The target is a YcfA family protein from Bacteroidota: MNLSPKNLIKILEQHGFIFKRSKGSHHLYFNPITNKTVIVPVHGGKDMKKGTFLAVLKQAGIDKTILD

The starting antibody Fv, numbered sequentially along each chain: VH: EVQLVQSGAEVKKPGESLKISCKGSGYISANSFLGWVRQMPGKGLEWMGIIFLGLGAARYSPSFQGQVTISADKSISTAYLQWSSLKASDTAMYYCARLEVDVELGEYFEYWGQGTLVTVSS VL: QSVLTQPPSVSGAPGQRVTISCTGSSSNIGAGVGVHWYQQLPGTAPKLLIYGNDERQSGVPDRFSGSKSGTSASLAITGLQSEDEADYYCQSEDKKLNLLVFGGGTKLTVL

Co-folded model of the target and the binder:
Amino acid sequence: MNLSPKNLIKILEQHGFIFKRSKGSHHLYFNPITNKTVIVPVHGGKDMKKGTFLAVLKQAGIDKTILD
Amino acid sequence: EVQLVQSGAEVKKPGESLKISCKGSGYISANSFLGWVRQMPGKGLEWMGIIFLGLGAARYSPSFQGQVTISADKSISTAYLQWSSLKASDTAMYYCARLEVDVELGEYFEYWGQGTLVTVSS
Amino acid sequence: QSVLTQPPSVSGAPGQRVTISCTGSSSNIGAGVGVHWYQQLPGTAPKLLIYGNDERQSGVPDRFSGSKSGTSASLAITGLQSEDEADYYCQSEDKKLNLLVFGGGTKLTVL
């Protein structure tokens, strides 16, 4: 499973999320359809922990089965 | 060039169903948002809702929630507006438009279709 | 009942300057959201003129300009021409209602 922030951002964009702004290492994405905001923690080029990656998907209302 | 081409004018009776379309071309993709805007005769513009083409997910204005269905077919870059049972008060011009979402500048309708006139009378 | 209030009509003579106001509240224009302007010529679809308060859309003459202050926005048209006779709408987002909102529209007459 690709746990990179780039992959998470691609999934978010495919689901209607748009980059809003950065707050330090936290990148805000907003979905105009659902009015949901999610925060993507970006720490250099490192992969995210699996739990964090899945928590962002859950906050975004994206079913984790898209990863299968 | 972005173009939004809407289906032709419709004359219907109350109680009939109707589905009108808005086909995007040029720089319209699965990541695009399209909106529907109503203009009643002699009246102003009213936002009806927006849809994300990639998933067919729609957000409605409260005034139109449950009154219409907004849907999409991403394979042909097309959004639809549908009524299950038309009323005379649905007589209006209906525009589709591409929603641009910008972090600094906000949300606005950059390109507009030519409009579809819907007339509902007995 | 528009969330954004515009005068129903304005008029001016050729060559004059006119302004069209768009008055909102702290939940929309006053919350720092952008204000956008559309021109609707008779019998045609709306066309974007100004976005993000003061950015001109490609192909729009520089005699059209927008501004925003506090809870209000303004569209200015200088060097008024007969082809400017149209309906003009402001549009923004209301953060409290979570809605895209249009003003009620302003009919510009060129005398």

Every structure and outcome here is a computed prediction, with no binding measurement behind it.

## Design 1

Heavy-chain Asn31, in CDR-H1, only grazes the target's helical residues Glu13 and Gln14. What does tryptophan's smaller aromatic relative, tyrosine, do in its place?

The design is predicted to bind better than the start and becomes the reference, on which later edits are made. Tyr31 rests against both residues, probably because its ring spans a gap that asparagine leaves open.

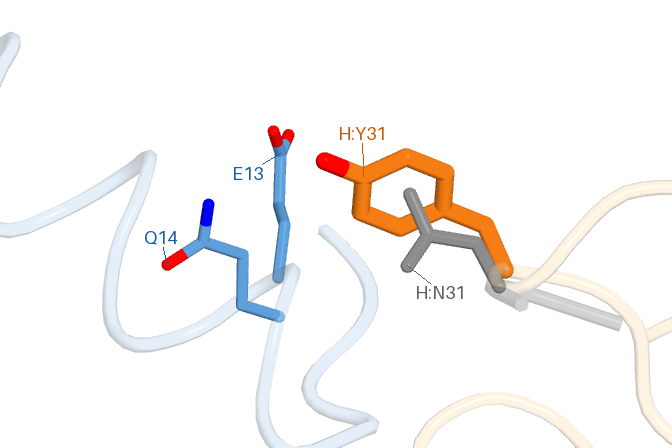
Tyrosine (new side chain, orange) in place of heavy-chain Asn31 (old, gray), with target Glu13 and Gln14 (blue). Dashes in these pictures mark polar contacts in a single prediction; the description keeps to bonds found in a majority of the models.

## Design 2

Heavy-chain Phe52, in CDR-H2, lies against target Gln14, His15, Gly16 and Ile33. What follows from serine in place of Phe52?

Predicted binding is greatly reduced, and the reference stands. No reliable bound arrangement emerges. Glycine has no side chain, so the surface around target Gly16 plausibly needs a broad ring to cover it, which small, polar serine cannot supply.

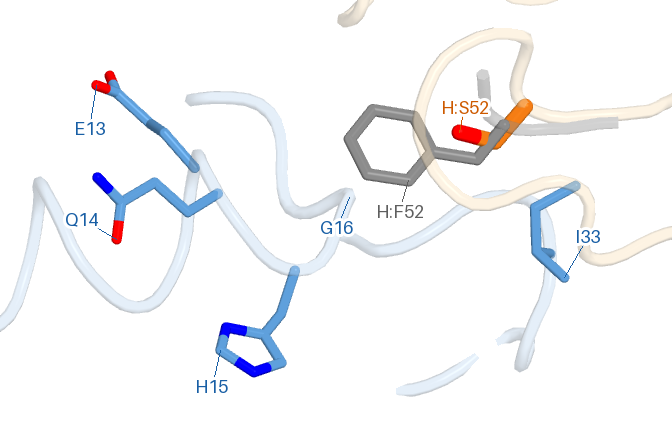
Serine in place of heavy-chain Phe52, with target Glu13 to Gly16 and Ile33.

## Design 3

Light-chain Asn98, in CDR-L3, hydrogen-bonds to target Asn35. How does serine in place of Asn98 fare?

Predicted binding is essentially unchanged, so Asn98 stays. The shorter serine only just reaches Asn35, which suggests that the hydrogen bond adds little.

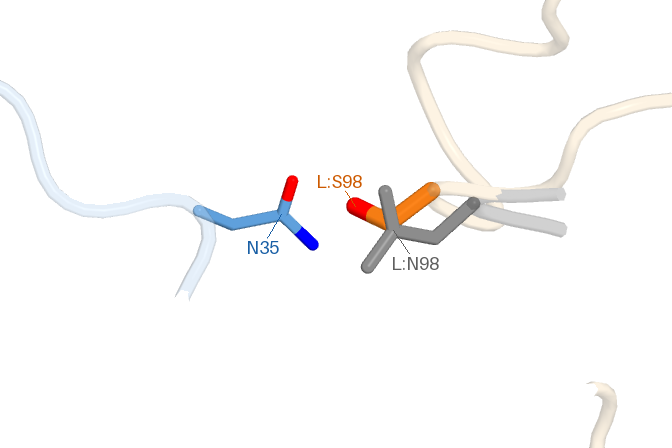
Serine in place of light-chain Asn98, with target Asn35.

## Design 4

Heavy-chain Phe52 covers target Gln14 to Gly16 and Ile33, while light-chain Asn98 bonds to target Asn35. What about histidine in place of Phe52 with lysine in place of Asn98?

This design ranks far worse and is set aside. Its placement on the target is uncertain. Neither edit is tested alone, but the serine results point toward position 52, where histidine offers a smaller, more polar ring.

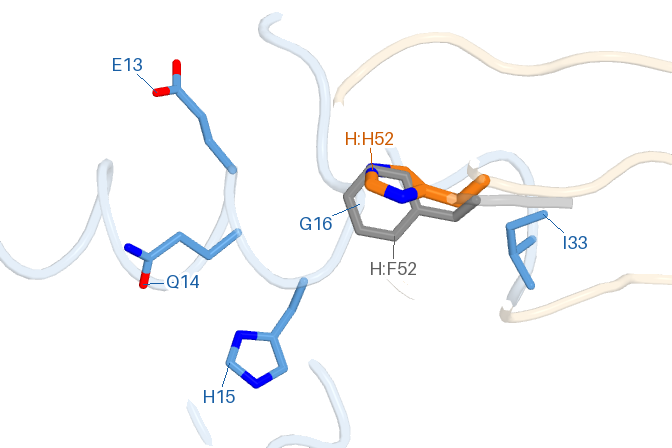
Histidine in place of heavy-chain Phe52, with target Glu13 to Gly16 and Ile33.

## Design 5

Heavy-chain Asp102, in CDR-H3, brushes target Lys20. What happens with threonine in place of Asp102, plus tyrosine in place of heavy-chain Phe52 over target Gln14 to Gly16 and Ile33?

The result is a much poorer predicted binder, and neither edit is kept. Tyr52 retains the ring's contacts and adds hydrogen bonds to the backbone of target Glu13 and Gln14, while Thr102 makes no lasting contact. These contacts do not readily explain so large a drop.

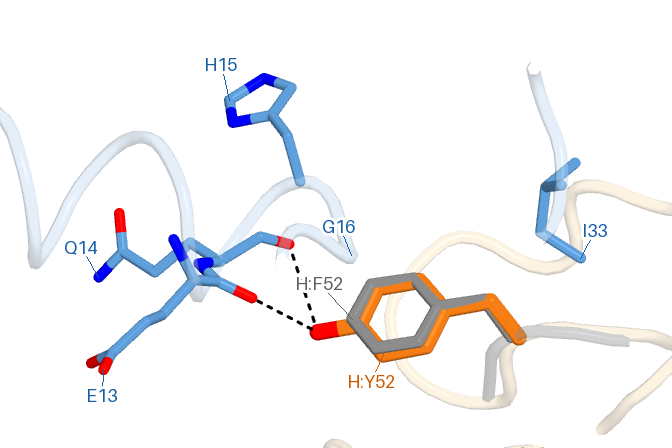
Tyrosine in place of heavy-chain Phe52, with target Glu13 to Gly16 and Ile33.

## Design 6

How does tyrosine in place of heavy-chain Phe52 do alone, on that same target patch?

It ranks worse, so Phe52 remains. The ring contacts and added backbone hydrogen bonds appear again. Stripping water from the hydroxyl may cost more than those bonds return. The milder loss also suggests that Thr102 contributes to the drop in Design 5.

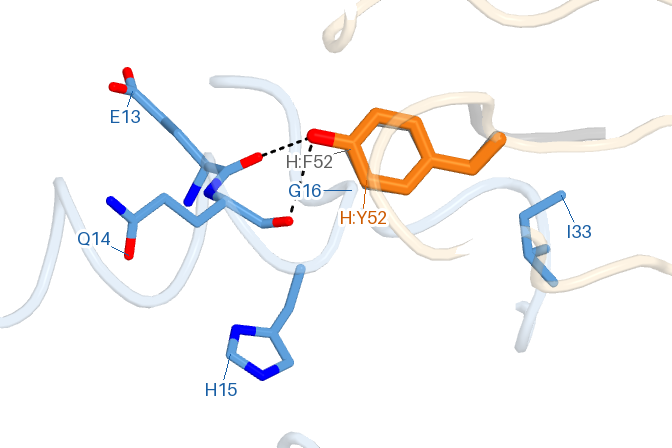
Tyrosine in place of heavy-chain Phe52, beside target Glu13 to Gly16 and Ile33.

## Design 7

In CDR-H1, heavy-chain Tyr31 meets target Glu13 and Gln14, and heavy-chain Phe33 sits against target Gly16, Ile18, Pro32 and Ile33. What comes of arginine in place of Tyr31 and valine in place of Phe33?

The design is predicted to bind far worse and is dropped. Its contacts cannot be assigned with confidence. Losing both rings probably removes much of the close fit, though each edit's share is unknown.

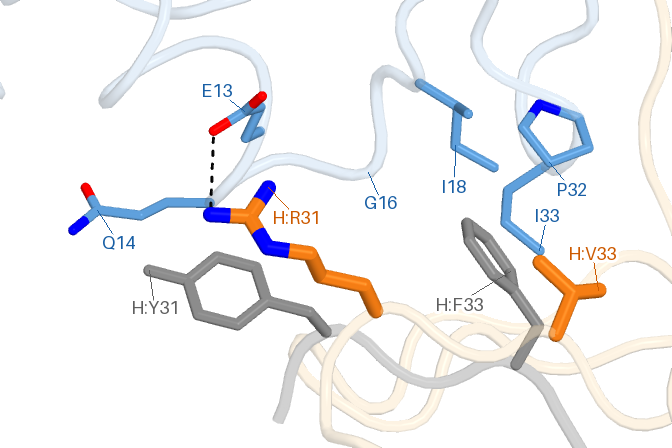
Arginine in place of heavy-chain Tyr31 and valine in place of Phe33, with target Glu13, Gln14, Gly16, Ile18, Pro32 and Ile33.

## Design 8

Heavy-chain Glu107, in CDR-H3, lightly touches target Phe30 and Pro32. What is the effect of leucine in place of Glu107?

Predicted binding is improved, and the reference now carries Leu107 along with Tyr31. Leucine only skims Pro32, so added contact does not explain the gain. A likelier cause is the removal of a charge beside nonpolar target residues.

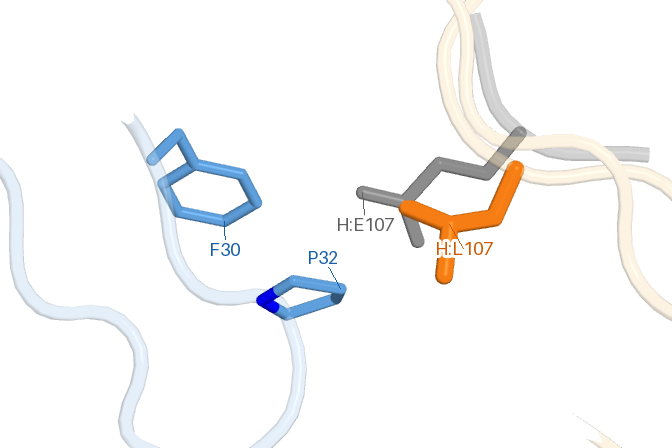
Leucine in place of heavy-chain Glu107, with target Phe30 and Pro32.

## Design 9

Heavy-chain Leu55, in CDR-H2, leans on target His15, part of the patch under heavy-chain Phe52. How does a design fare with glutamine in place of Phe52 and asparagine in place of Leu55?

It ranks far worse, leaving the reference as it is. No trustworthy complex is predicted. Two polar amides presumably make poor substitutes for the nonpolar cover around His15, although the effect at position 55 is not isolated.

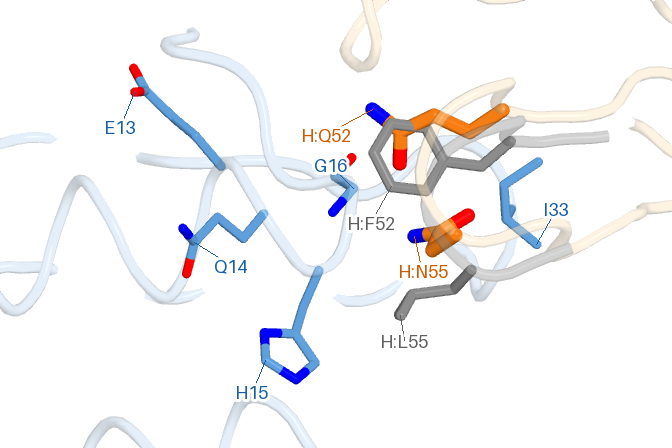
Glutamine in place of heavy-chain Phe52 and asparagine in place of Leu55, with target Glu13 to Gly16 and Ile33.

## Design 10

Heavy-chain Tyr31 lies along target Glu13 and Gln14. With heavy-chain Leu107 present, what does asparagine in place of Tyr31 do?

Predicted binding is reduced, and Tyr31 is retained. Asparagine again makes only glancing contact with the pair. This mirrors Design 1 and supports the idea that the ring's reach matters.

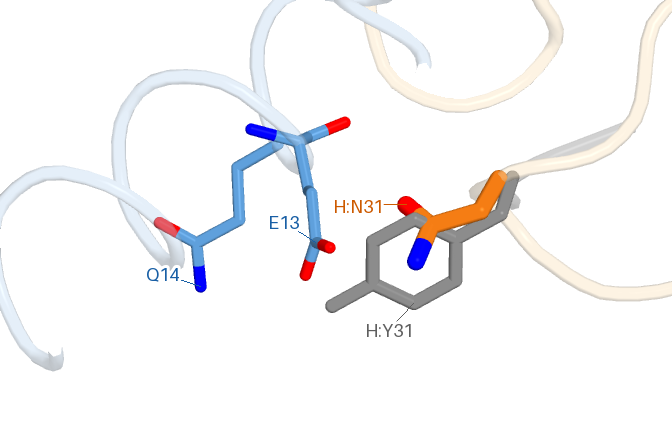
Asparagine in place of heavy-chain Tyr31, with target Glu13 and Gln14.

## Design 11

Heavy-chain Phe33 and Phe52 both touch target Gly16 and Ile33, the former extending to Ile18 and Pro32, the latter to Gln14 and His15. What about methionine in place of Phe33 with tyrosine in place of Phe52?

This is a far poorer predicted binder and is not carried forward. How it would sit on the target is unclear. Tyr52 alone costs less in Design 6, so flexible methionine probably adds to the loss by failing to match a flat, rigid ring.

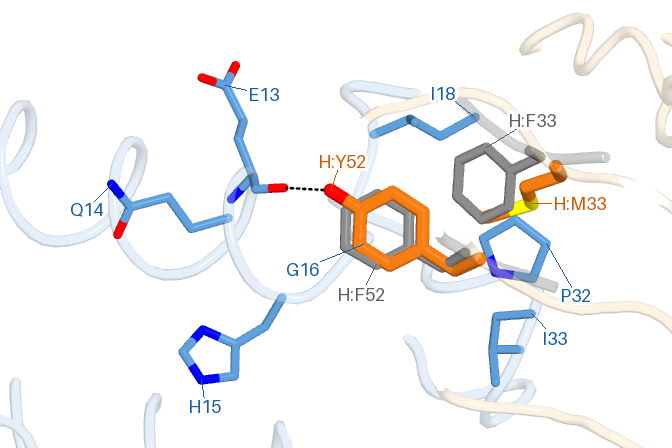
Methionine in place of heavy-chain Phe33 and tyrosine in place of Phe52, with target Glu13 to Gly16, Ile18, Pro32 and Ile33.

## Design 12

Heavy-chain Leu107 is in slight contact with target Pro32. How does methionine in place of Leu107 compare?

It ranks about the same, and the reference keeps leucine. Methionine brushes target Phe30 as well as Pro32. The tie fits a site that prefers an uncharged, nonpolar side chain without demanding one shape.

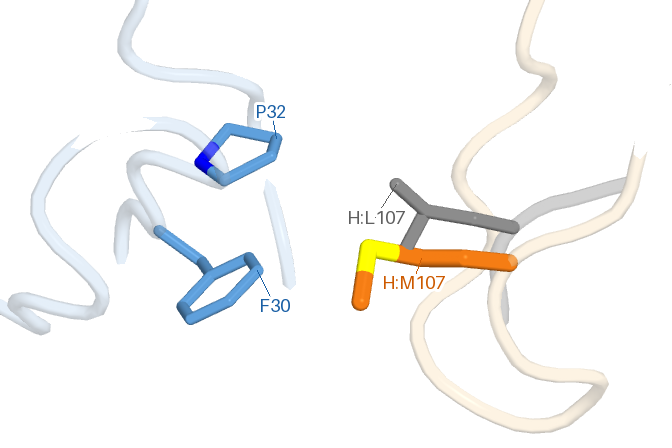
Methionine in place of heavy-chain Leu107, with target Phe30 and Pro32.

## Design 13

In CDR-H2, heavy-chain Ile50 presses on target Pro32 and Ile33, while heavy-chain Ile51 scarcely reaches that Ile33. What results from asparagine in place of Ile50 and valine in place of Ile51?

The design is predicted to bind worse, so both isoleucines stay. Asn50 loses Pro32 and only grazes Ile33, whereas Val51 keeps its faint contact. Lost nonpolar packing at position 50 is the likelier cause, though the edits are not tested separately.

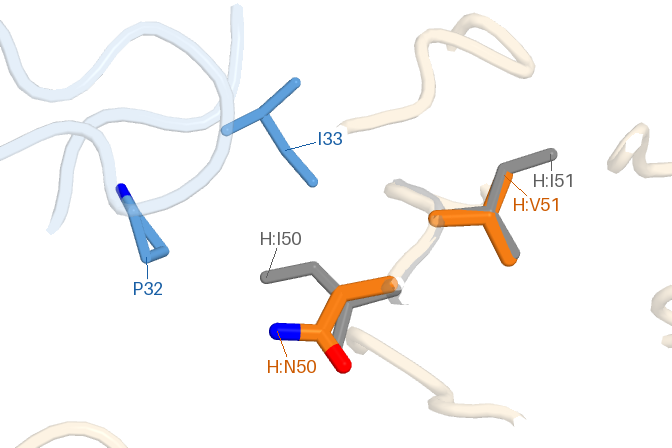
Asparagine in place of heavy-chain Ile50 and valine in place of Ile51, with target Pro32 and Ile33.

## Design 14

Heavy-chain Glu100 and Glu104, both in CDR-H3, have no consistent contact with the target. What happens with proline in place of Glu100 and arginine in place of Glu104?

Predicted binding is greatly improved, and this design becomes the reference. Pro100 lightly touches target Ile18, and Arg104 lies against target Phe19. Heavy-chain Val101 gives up target Ile18 and Pro32, while heavy-chain Val103 gains packing against target Ile18 and Phe30 and a backbone-to-backbone hydrogen bond with Phe19.

The loop appears to settle along the target's strand. Proline may stiffen it into that shape, and arginine can lie flat on an aromatic ring, but the gain belongs to the pair.

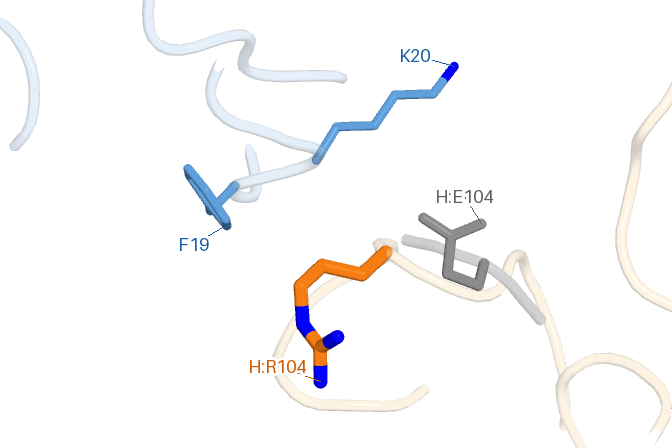
Arginine in place of heavy-chain Glu104, with target Phe19 and Lys20.

## Design 15

Light-chain Leu99, in CDR-L3, has no consistent contact with the target. What does valine in place of Leu99 do?

Predicted binding stays about level, and Leu99 is kept. Valine also fails to engage the target, so this position probably lies outside the working interface.

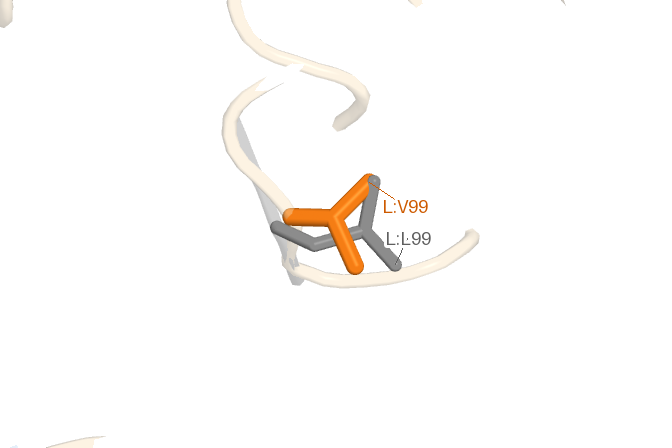
Valine in place of light-chain Leu99, with no target residue near enough to show.

## Design 16

Heavy-chain Leu99, in CDR-H3, just reaches target Pro32. How does arginine in place of Leu99 fare?

The design ranks far worse, and the reference holds. Arg99 brushes target Ile18 and Pro32, and light-chain Asn98 regains a hydrogen bond to target Asn35. However, heavy-chain Ile50 loses its packing against target Pro32 and Ile33, and heavy-chain Val103 loses its backbone bond to target Phe19. A long, charged side chain beside this nonpolar patch seems to dislodge its neighbours.

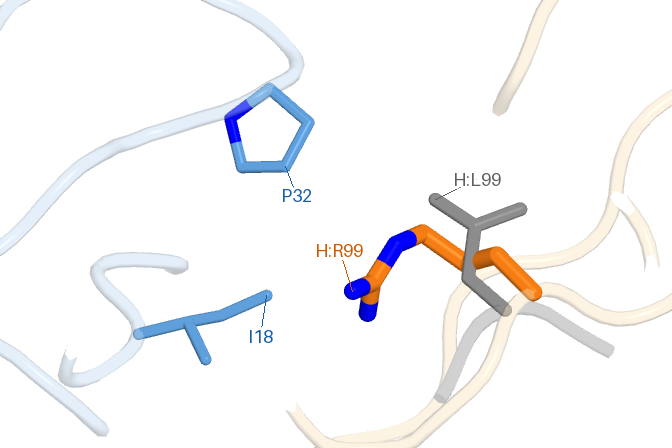
Arginine in place of heavy-chain Leu99, with target Ile18 and Pro32.

## What the predictions favor

Design 14 is the best overall and is predicted to bind far better than the start, in a confidently modelled complex. It carries heavy-chain Tyr31, Pro100, Arg104 and Leu107.

Its sequence: VH: EVQLVQSGAEVKKPGESLKISCKGSGYISAYSFLGWVRQMPGKGLEWMGIIFLGLGAARYSPSFQGQVTISADKSISTAYLQWSSLKASDTAMYYCARLPVDVRLGLYFEYWGQGTLVTVSS VL: QSVLTQPPSVSGAPGQRVTISCTGSSSNIGAGVGVHWYQQLPGTAPKLLIYGNDERQSGVPDRFSGSKSGTSASLAITGLQSEDEADYYCQSEDKKLNLLVFGGGTKLTVL

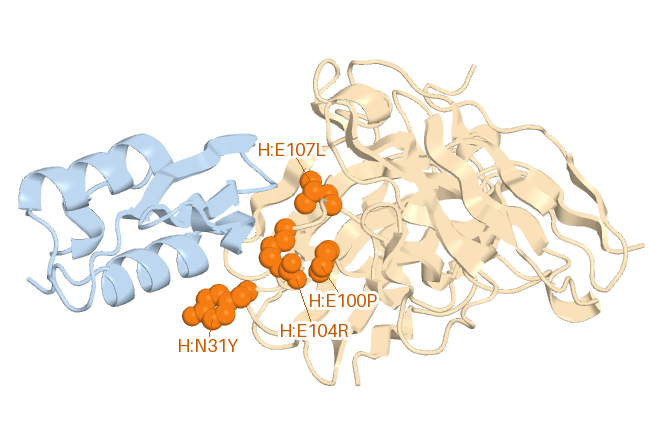
The final complex, with the target pale blue, the binder pale orange and side chains that differ from the start as orange spheres.

The predictions favor a largely nonpolar heavy-chain surface over target Gly16, Ile18, Pro32 and Ile33. At its centre are phenylalanines at heavy-chain positions 33 and 52, with the clearest evidence for 52, flanked by aliphatic Ile50 and Leu55. At the edges, heavy-chain Tyr31 reaches the target's helix, and leucine or methionine at 107 suits target Pro32. Heavy-chain Arg59, never varied, hydrogen-bonds to target Asn35 and the backbone of Pro32. In CDR-H3, the predictions favor Pro100 together with Arg104, with Val103 bonded to the backbone of target Phe19.

They disfavor smaller or more polar residues at heavy-chain position 52, even tyrosine with its extra hydrogen bonds, as well as asparagine at 31, arginine at 99 and glutamate at 107. Replacing heavy-chain Phe33, Ile50 or Leu55 also looks risky, though that evidence comes from paired edits. The modest single edits at light-chain positions 98 and 99 make little predicted difference.